# Nanobody design against a bacterial acyl carrier protein

Target, acyl carrier protein: MKETKQLLKDLKNLISKETGVSREEIALNSHFEEDLNIDTFEFANLMISVEEVFNVEINPEDIEKIKTVQNLLHFLEDNL

Starting nanobody (both chains are numbered sequentially): QVQLQESGGGLVQAGGSLRLSCAASRSGKVILQTNWYRQPPGMQRELVATINFFGTTNYADSVKGRFTISRDRARNTVYLQMNSLKPEDTGVYYCNAFFFDTPTRSSEEYWGQGTQVTVSS

The two are predicted to dock like this:
């Protein structure tokens, strides 16, 4: 609970920093492309930043499954 | 350097099917989007289908319901399944892709050399 709450906060901050989307617009069910208007270049850049900040590897198969903020949070929970 | 190699073109009767392949050389770079273009004889190159990083697909109106773009990430290959082919589908089909270069965080565009598709009536 505490780790997940902090992880989500850190993730929202990173998304906002890398894409310019305000933190207030970011919800768990937000779709990166459809809801947040994050394009493919921004998404690829974000995924590299996620790998660097959280010290994880995001494989191509994982990328296909990461469409929402919740998907990315679950990936991080499973790979930290 | 990334290389894109198309294959699967050929001569087919109207109503037939072909599957084009676009194989990308292994580079360690992330693929942002892969596109299929075609150039009919004597005309400008036109976009046919796209598949982006998220797996979202888009199609030209002229091919919707007949063509399907798909991806095999393990083989680093994108396919264009072309069904119910018409003579107006004749042209050189080009694979085009944008890659993300991780060290520089920049986008790079690459083109294949093309594969001929000829649809006879």
């Amino acid at each position: 609970m505490k780790e997940t709450k902090q992880l989500l906060k850190d993730l929202k901050n990173l998304i906002s920093k890398e894409t310019g989307v305000s933190r207030e617009e970011i919800a768990l069910n937000s779709h990166f492309e459809e809801d947040l208007n994050i394009d493919t270049f921004e998404f690829a850049n974000l995924m590299i930043s996620v790998e660097e900040v959280f010290n994880v590897e995001i494989n191509p198969e994982d990328i296909e499954k990461i469409k929402t903020v919740q998907n990315l949070l679950h990936f991080l929970e499973d790979n930290l | 350097q990334v290389q894109l190699q198309e294959s699967g073109g050929g001569l087919v009767q109207a109503g037939g099917s072909l599957r084009l392949s676009c194989a990308a050389s292994r580079s360690g770079k992330v693929i942002l989007q892969t596109n299929w273009y075609r150039q009919p004889p004597g005309m400008q190159r036109e976009l046919v289908a796209t598949i982006n990083f998220f797996g979202t697909t888009n199609y030209a109106d002229s091919v919707k319901g007949r063509f399907t773009i798909s991806r095999d990430r393990a083989r680093n290959t994108v396919y264009l399944q072309m069904n119910s082919l018409k003579p107006e589908d004749t042209g050189v089909y080009y694979c085009n892709a944008f890659f993300f270069d991780t060290p520089t965080r920049s986008s790079e565009e690459y083109w294949g050399q093309g594969t001929q598709v000829t649809v006879s009536s």

All structures and effects described here come from comparing computed models of the complex, and none has been measured.

## V30T + T102M + R105K

V30T + T102M + R105K is worth a look, because it greatly improves predicted binding over the starting design. In the binder's CDR3, T102 touches only target I48, whereas the longer, flexible M102 lies across M47, I48, E51 and I63. K105 stays against I48 but gives up the arginine's hydrogen bonds to target N45 and S49 and its salt bridge to E52. In CDR1, T30 just brushes target P60, I63 and E64.

Elsewhere, binder L32 reaches A44, F53 reaches K67 and F54 reaches H31, while F100 leaves F41 and N45. Better coverage of a hydrophobic patch by methionine is a plausible explanation, but the three changes are not tested separately. All three carry forward.

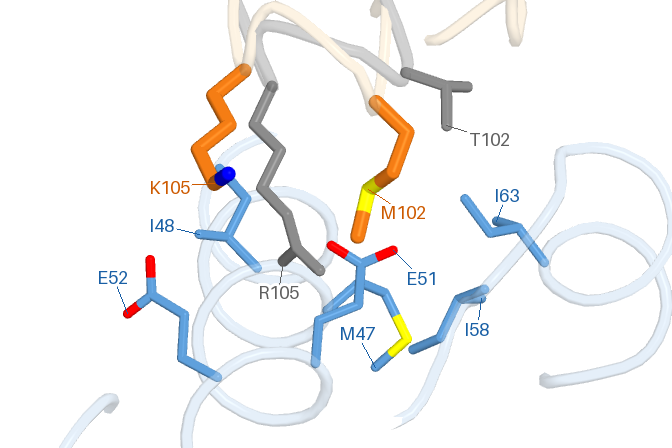
R105K and T102M near target M47, I48, E51, E52 and I63, with the old binder laid onto the new pose, old side chains in gray, new ones in orange and target residues in blue. Each close-up shows one of several predicted models, with close polar atoms joined by dashes; the text goes by what most predictions agree on, which may be fewer bonds.

## Q33L + S107I

The binder is changed by Q33L + S107I, and what follows is stronger predicted binding than in the best design so far. Neither Q33 in CDR1 nor S107 in CDR3 has a lasting contact with the target. Their replacements both settle against target F41, and binder F100 also picks up I63.

An exposed aromatic ring is a natural partner for aliphatic side chains, so the gain may come from burying more of F41. How the two changes share the credit is unknown. Both are kept.

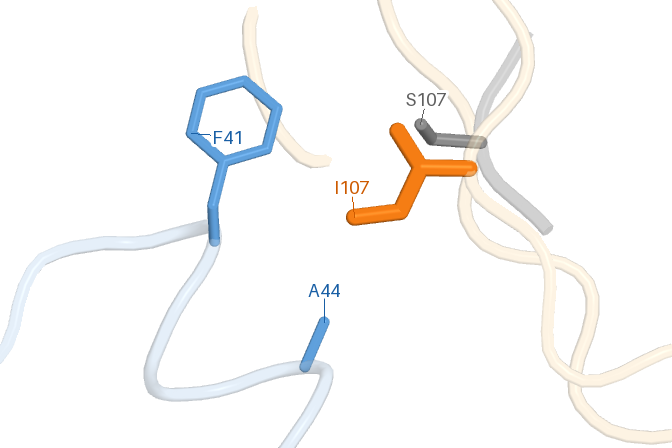
S107I beside target F41 and A44.

## L32I + K105S

The models' verdict on L32I + K105S is probably a large loss in affinity. Binder L32 rests on target T40, F41 and A44, and isoleucine, which branches closer to the backbone, keeps only the first two. S105 still touches I48 but loses the packing and salt bridge that lysine makes with target E52 in the best design so far. Binder M102 also comes off I48.

The variant gives up both nonpolar contact and a charge pair, and either could account for the drop. Neither change is kept.

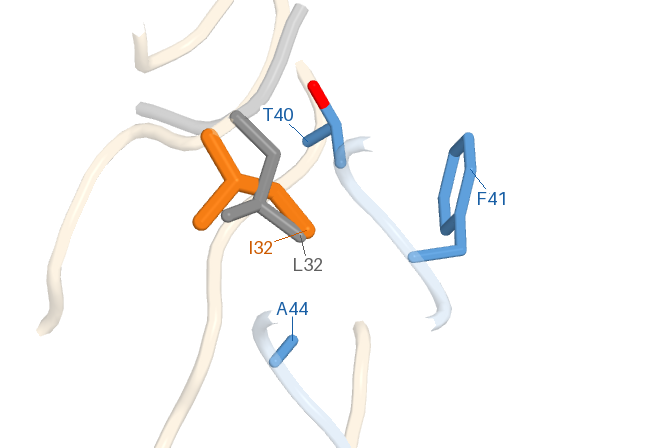
L32I beside target T40, F41 and A44.

## F100L

F100L merits attention because it improves modelled binding. In CDR3, the phenylalanine lies against target A44, I48 and I63, and leucine holds on to A44 and I48. Its neighbors take up more of the surface, with binder M102 contacting I63 and I107 reaching A44. Binder K105 loses its salt bridge to E52 and pairs with E51 instead.

A smaller hydrophobic residue may let the loop sit more comfortably on this target helix, even though it touches less itself. L100 joins the best design so far.

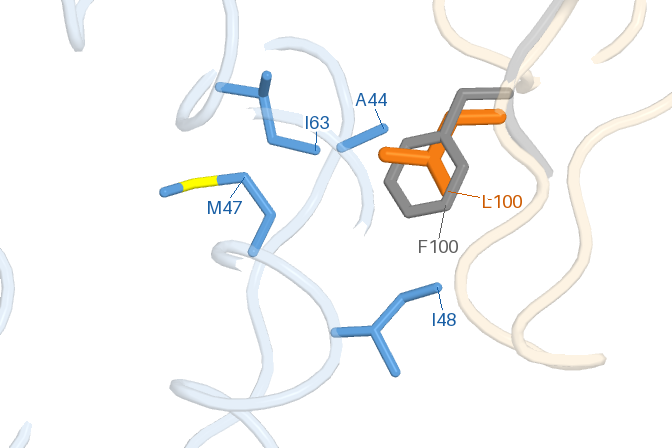
F100L among target A44, M47, I48 and I63.

## T56R

With T56R in CDR2, the binder shows no net change in predicted binding. The threonine's hydrogen bond to target E33 gives way to packing and a salt bridge with the same glutamate.

The charges are complementary, but an exposed salt bridge must compete with water and restrain a flexible side chain. That may leave it worth no more than the bond it replaces. T56 stays.

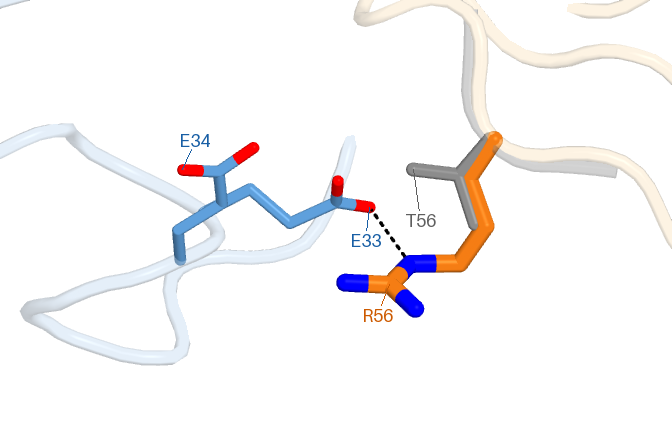
T56R near target E33 and E34.

## S106L

For S106L, the prediction is probably no real difference in affinity. S106 in CDR3 only grazes target I48, and leucine makes no persistent contact at all. Extra hydrophobic bulk seems to offer nothing where it does not meet the target, even between two residues that do. The change is not kept.

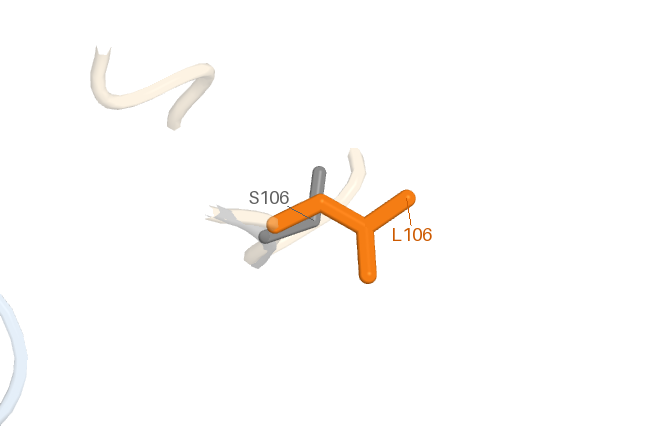
S106L, with no target residue close enough to be drawn.

## T30S + N52S + F98R

T30S + N52S + F98R is of interest because it weakens predicted binding. N52 in CDR2 hydrogen-bonds to both target E33 and T40, while the shorter serine hardly reaches either. S30 keeps faint contact with target P60 and I63 but loses E64. In CDR3, R98 lies against target F41 as the phenylalanine does, though it brings a charge to a nonpolar surface.

The lost hydrogen bonds are the most visible explanation, but the other two changes may contribute. None is carried forward.

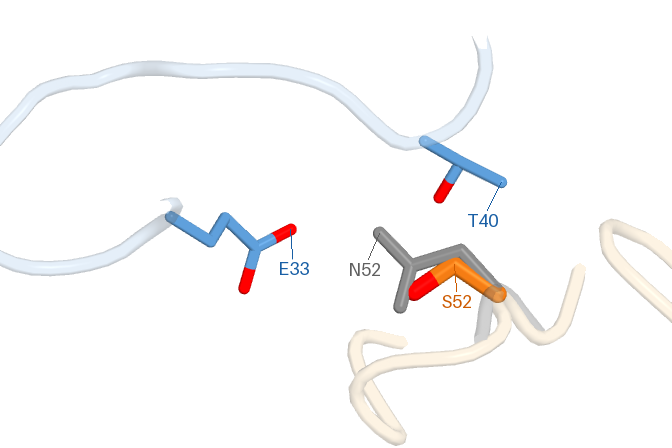
N52S beside target E33 and T40.

## F54T

The binder receives F54T, and the computed result is a large drop in binding. The ring of F54 in CDR2 nestles among target H31, F32, E33, F43 and K67. Threonine replaces all of this with a hydrogen bond to E33. The neighboring binder F53 is disturbed too, gaining T40 but leaving I63, E64 and K67.

Because this is a single change, it is good evidence that F54 anchors the loop. A small polar group apparently cannot make up for a ring buried against other aromatics. F54 stays.

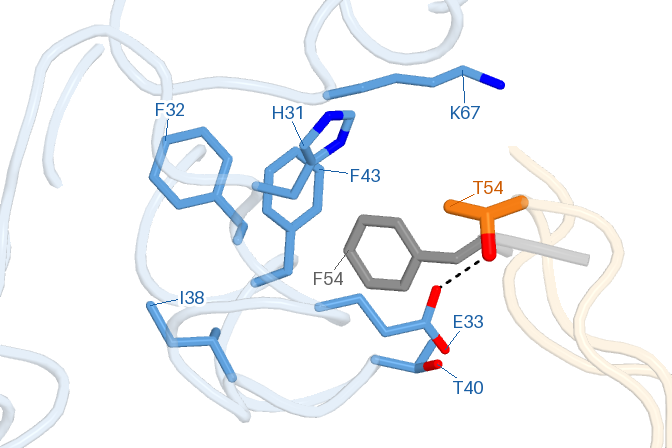
F54T among target H31, F32, E33, I38, T40, F43 and K67.

## L100V

The expected effect of L100V is little or no difference in affinity. Valine touches target A44 and I48 just as leucine does. Binder T30 settles onto I63, and K105 loses its salt bridge to E51.

Taken with F100L, this suggests that a modest aliphatic side chain is enough here and that the ring is unnecessary. It also hints that the E51 salt bridge is not essential. L100 is retained.

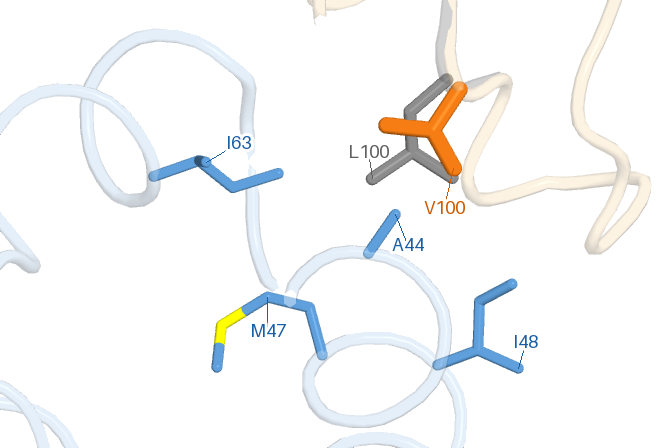
L100V among target A44, M47, I48 and I63.

## T104Q

T104Q is worth noting because it doesn't move predicted binding. Neither threonine nor glutamine at this CDR3 position stays in contact with the target, so exchanging one polar group for another presumably matters little. The change is not adopted.

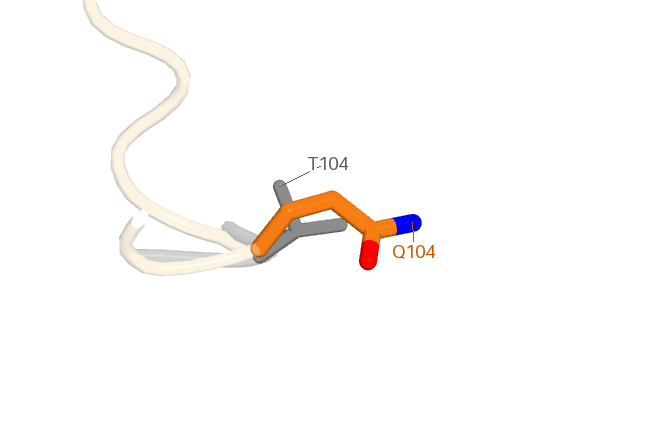
T104Q, with no target residue near enough to appear.

## L33Y + F53D

The binder is changed by L33Y + F53D, and its modelled binding falls sharply. F53 in CDR2 spans target F43, I63, E64 and K67, whereas aspartate makes only a backbone hydrogen bond to K67. Y33 keeps target F41 and adds T40, while binder I107 loses A44. New contacts elsewhere, including a salt bridge from binder K105 to E52, do not rescue the variant.

Putting a negative charge where a ring covers hydrophobic residues, close to acidic E64, is the likelier cause. The tyrosine is not tested alone, however, and both changes are dropped.

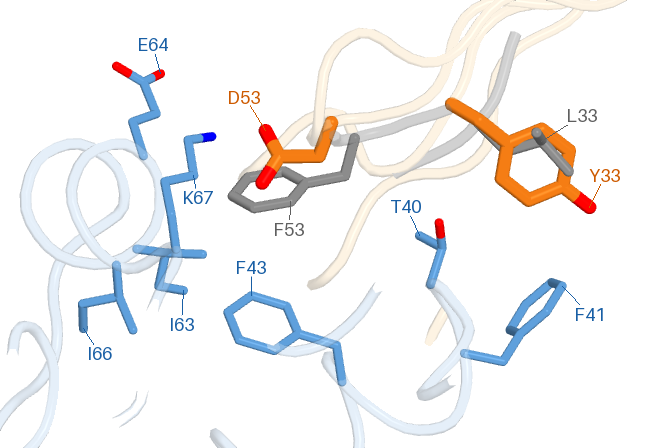
F53D and L33Y near target T40, F41, F43, I63, E64 and K67.

## G28L + F54K + M102L

The computed outlook for G28L + F54K + M102L is probably a large loss in affinity. Position 28 in CDR1 only skims target P60 with either residue. L102 keeps target M47, I48 and E51 and exchanges I63 for I58. K54 makes only glancing contact with target F32, E33, I66 and K67, in place of the ring's close packing. Binder F53 also leaves E64 and K67, and K105 loses its salt bridge.

The resemblance to F54T points to the missing ring, although the effects of the two leucines cannot be separated out. None of the three is kept.

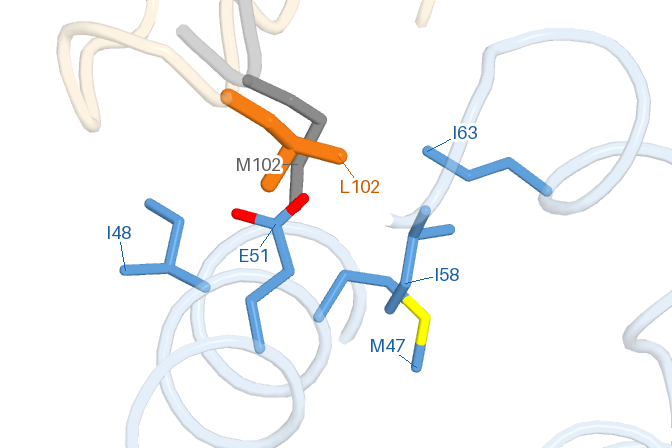
M102L among target M47, I48, E51, I58 and I63.

## L32Y + I107L

L32Y + I107L is worth a look, because it greatly impairs predicted binding. Y32 keeps target T40 and A44 and extends to F43 and I63, while L107 touches F41 and A44 just as isoleucine does. Binder N52 loses its hydrogen bond to T40, and the framework residue R73 packs against E64 and eases away from the like charge of K67.

These contacts do not readily explain so large a loss. Tyrosine may crowd the center of the interface, but the shape of residue 107 could matter too. Both changes are discarded.

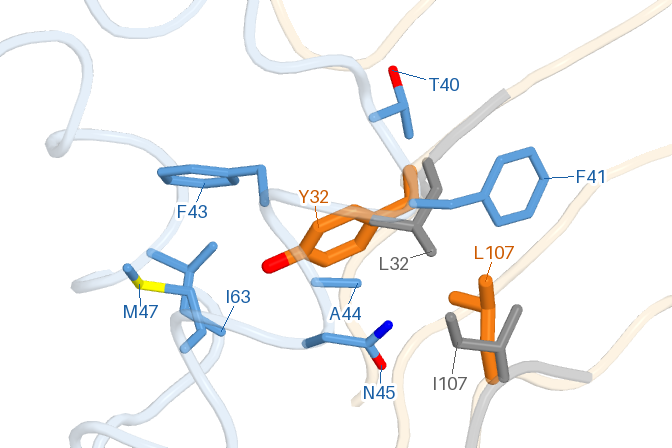
L32Y and I107L near target T40, F41, F43, A44 and I63.

## K105W

When the binder takes K105W, what follows is much weaker predicted binding. Lysine lies along target I48 and E52 and forms a salt bridge with E51. Tryptophan spreads over M47, I48, E51, I58 and I63 and hydrogen-bonds to E51. Meanwhile binder L100 loses both A44 and I48, and L32 loses A44.

The bulky ring appears to win its contacts by displacing well-placed neighbors, and it removes a positive charge beside two glutamates. A residue can touch more of the target while the interface as a whole suffers. K105 stays.

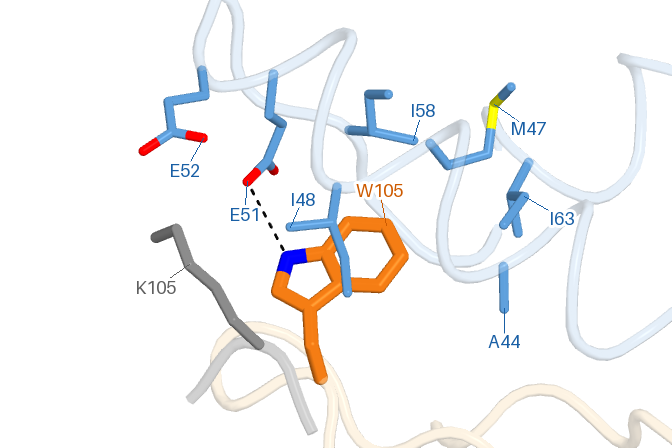
K105W among target A44, M47, I48, E51, E52, I58 and I63.

## G28E + L32Q

The models' read on G28E + L32Q is probably no real difference in affinity. E28, like glycine, scarcely meets target P60. Q32 keeps the contact with target A44 and forms hydrogen bonds with T40, one involving the backbone. Binder N52 now packs against T40 instead of hydrogen-bonding to it.

Position 32 therefore seems able to accept a polar residue of roughly leucine's size when that residue finds a bonding partner. Neither change is carried forward.

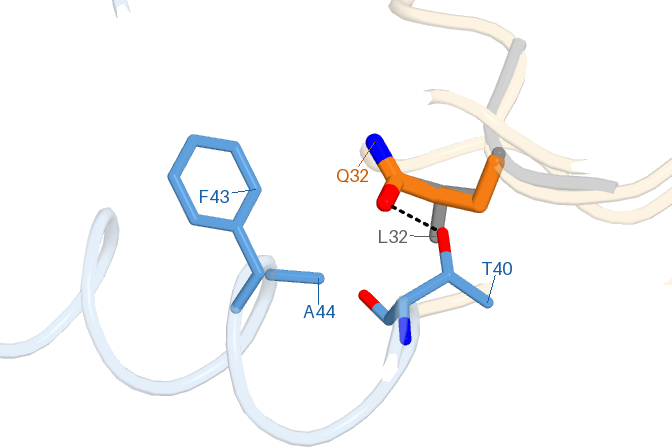
L32Q beside target T40, F43 and A44.

## L32P

L32P is instructive because it severely weakens modelled binding. Proline loses the leucine's hold on target T40 and A44 and makes no stable contact of its own. Binder I31 moves onto A44 and I63, F53 gains a backbone hydrogen bond to T40, and N52 loses its bond to that residue.

Proline restricts the backbone and has no amide hydrogen, so it probably reshapes CDR1 as well as vacating the site. L32 is retained.

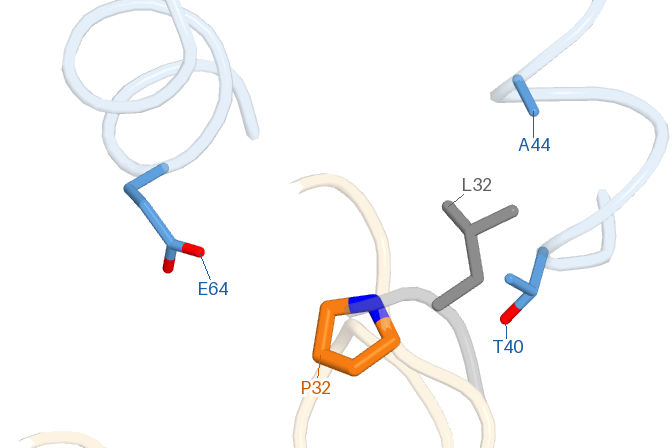
L32P near target T40, A44 and E64.

## The resulting design

The best design overall carries V30T + Q33L + F100L + T102M + R105K + S107I. Its interface is modelled with confidence, and it is predicted to bind far better than the starting nanobody.

Final sequence: QVQLQESGGGLVQAGGSLRLSCAASRSGKTILLTNWYRQPPGMQRELVATINFFGTTNYADSVKGRFTISRDRARNTVYLQMNSLKPEDTGVYYCNAFFLDMPTKSIEEYWGQGTQVTVSS

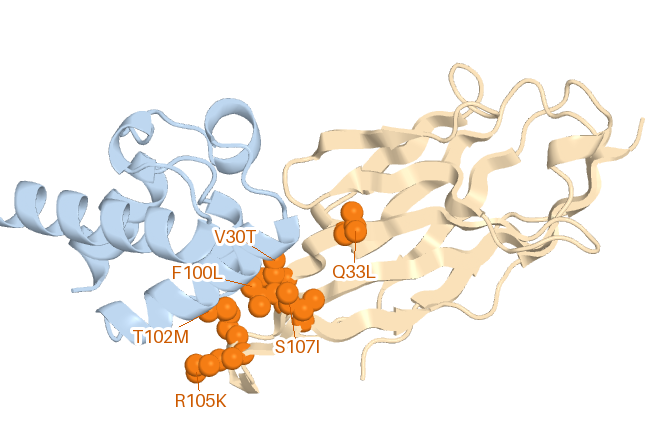
The whole final complex, with the target in pale blue, the binder in pale orange and side chains that differ from the start as orange spheres.

## What this target wants from a binder

The predictions favor well-fitted hydrophobic coverage of the target surface from F41 to I48 and around I63. In CDR2, they favor aromatic rings at binder positions 53 and 54, against target F32, F43, I63 and K67, with the clearest evidence for F54. Beside these rings, N52 supplies hydrogen bonds to target E33 and T40.

In CDR3, the models prefer leucine or valine to phenylalanine at position 100, over target A44 and I48. The best design pairs this with M102 across M47, I48 and I63, and with K105 near the acidic E51 and E52. Binder L33, F98 and I107 cover target F41, although their individual contributions are not isolated. Position 32 appears to need a medium-sized side chain that reaches T40 and A44, such as leucine or glutamine.

The predictions argue against polar or charged replacements for the CDR2 rings, proline at 32 and tryptophan at 105. More tentatively, they disfavor isoleucine or tyrosine at 32 and serine at 52 or 105, all tested only alongside other changes. The substitutions tried at 56, 104 and 106 bring no expected gain.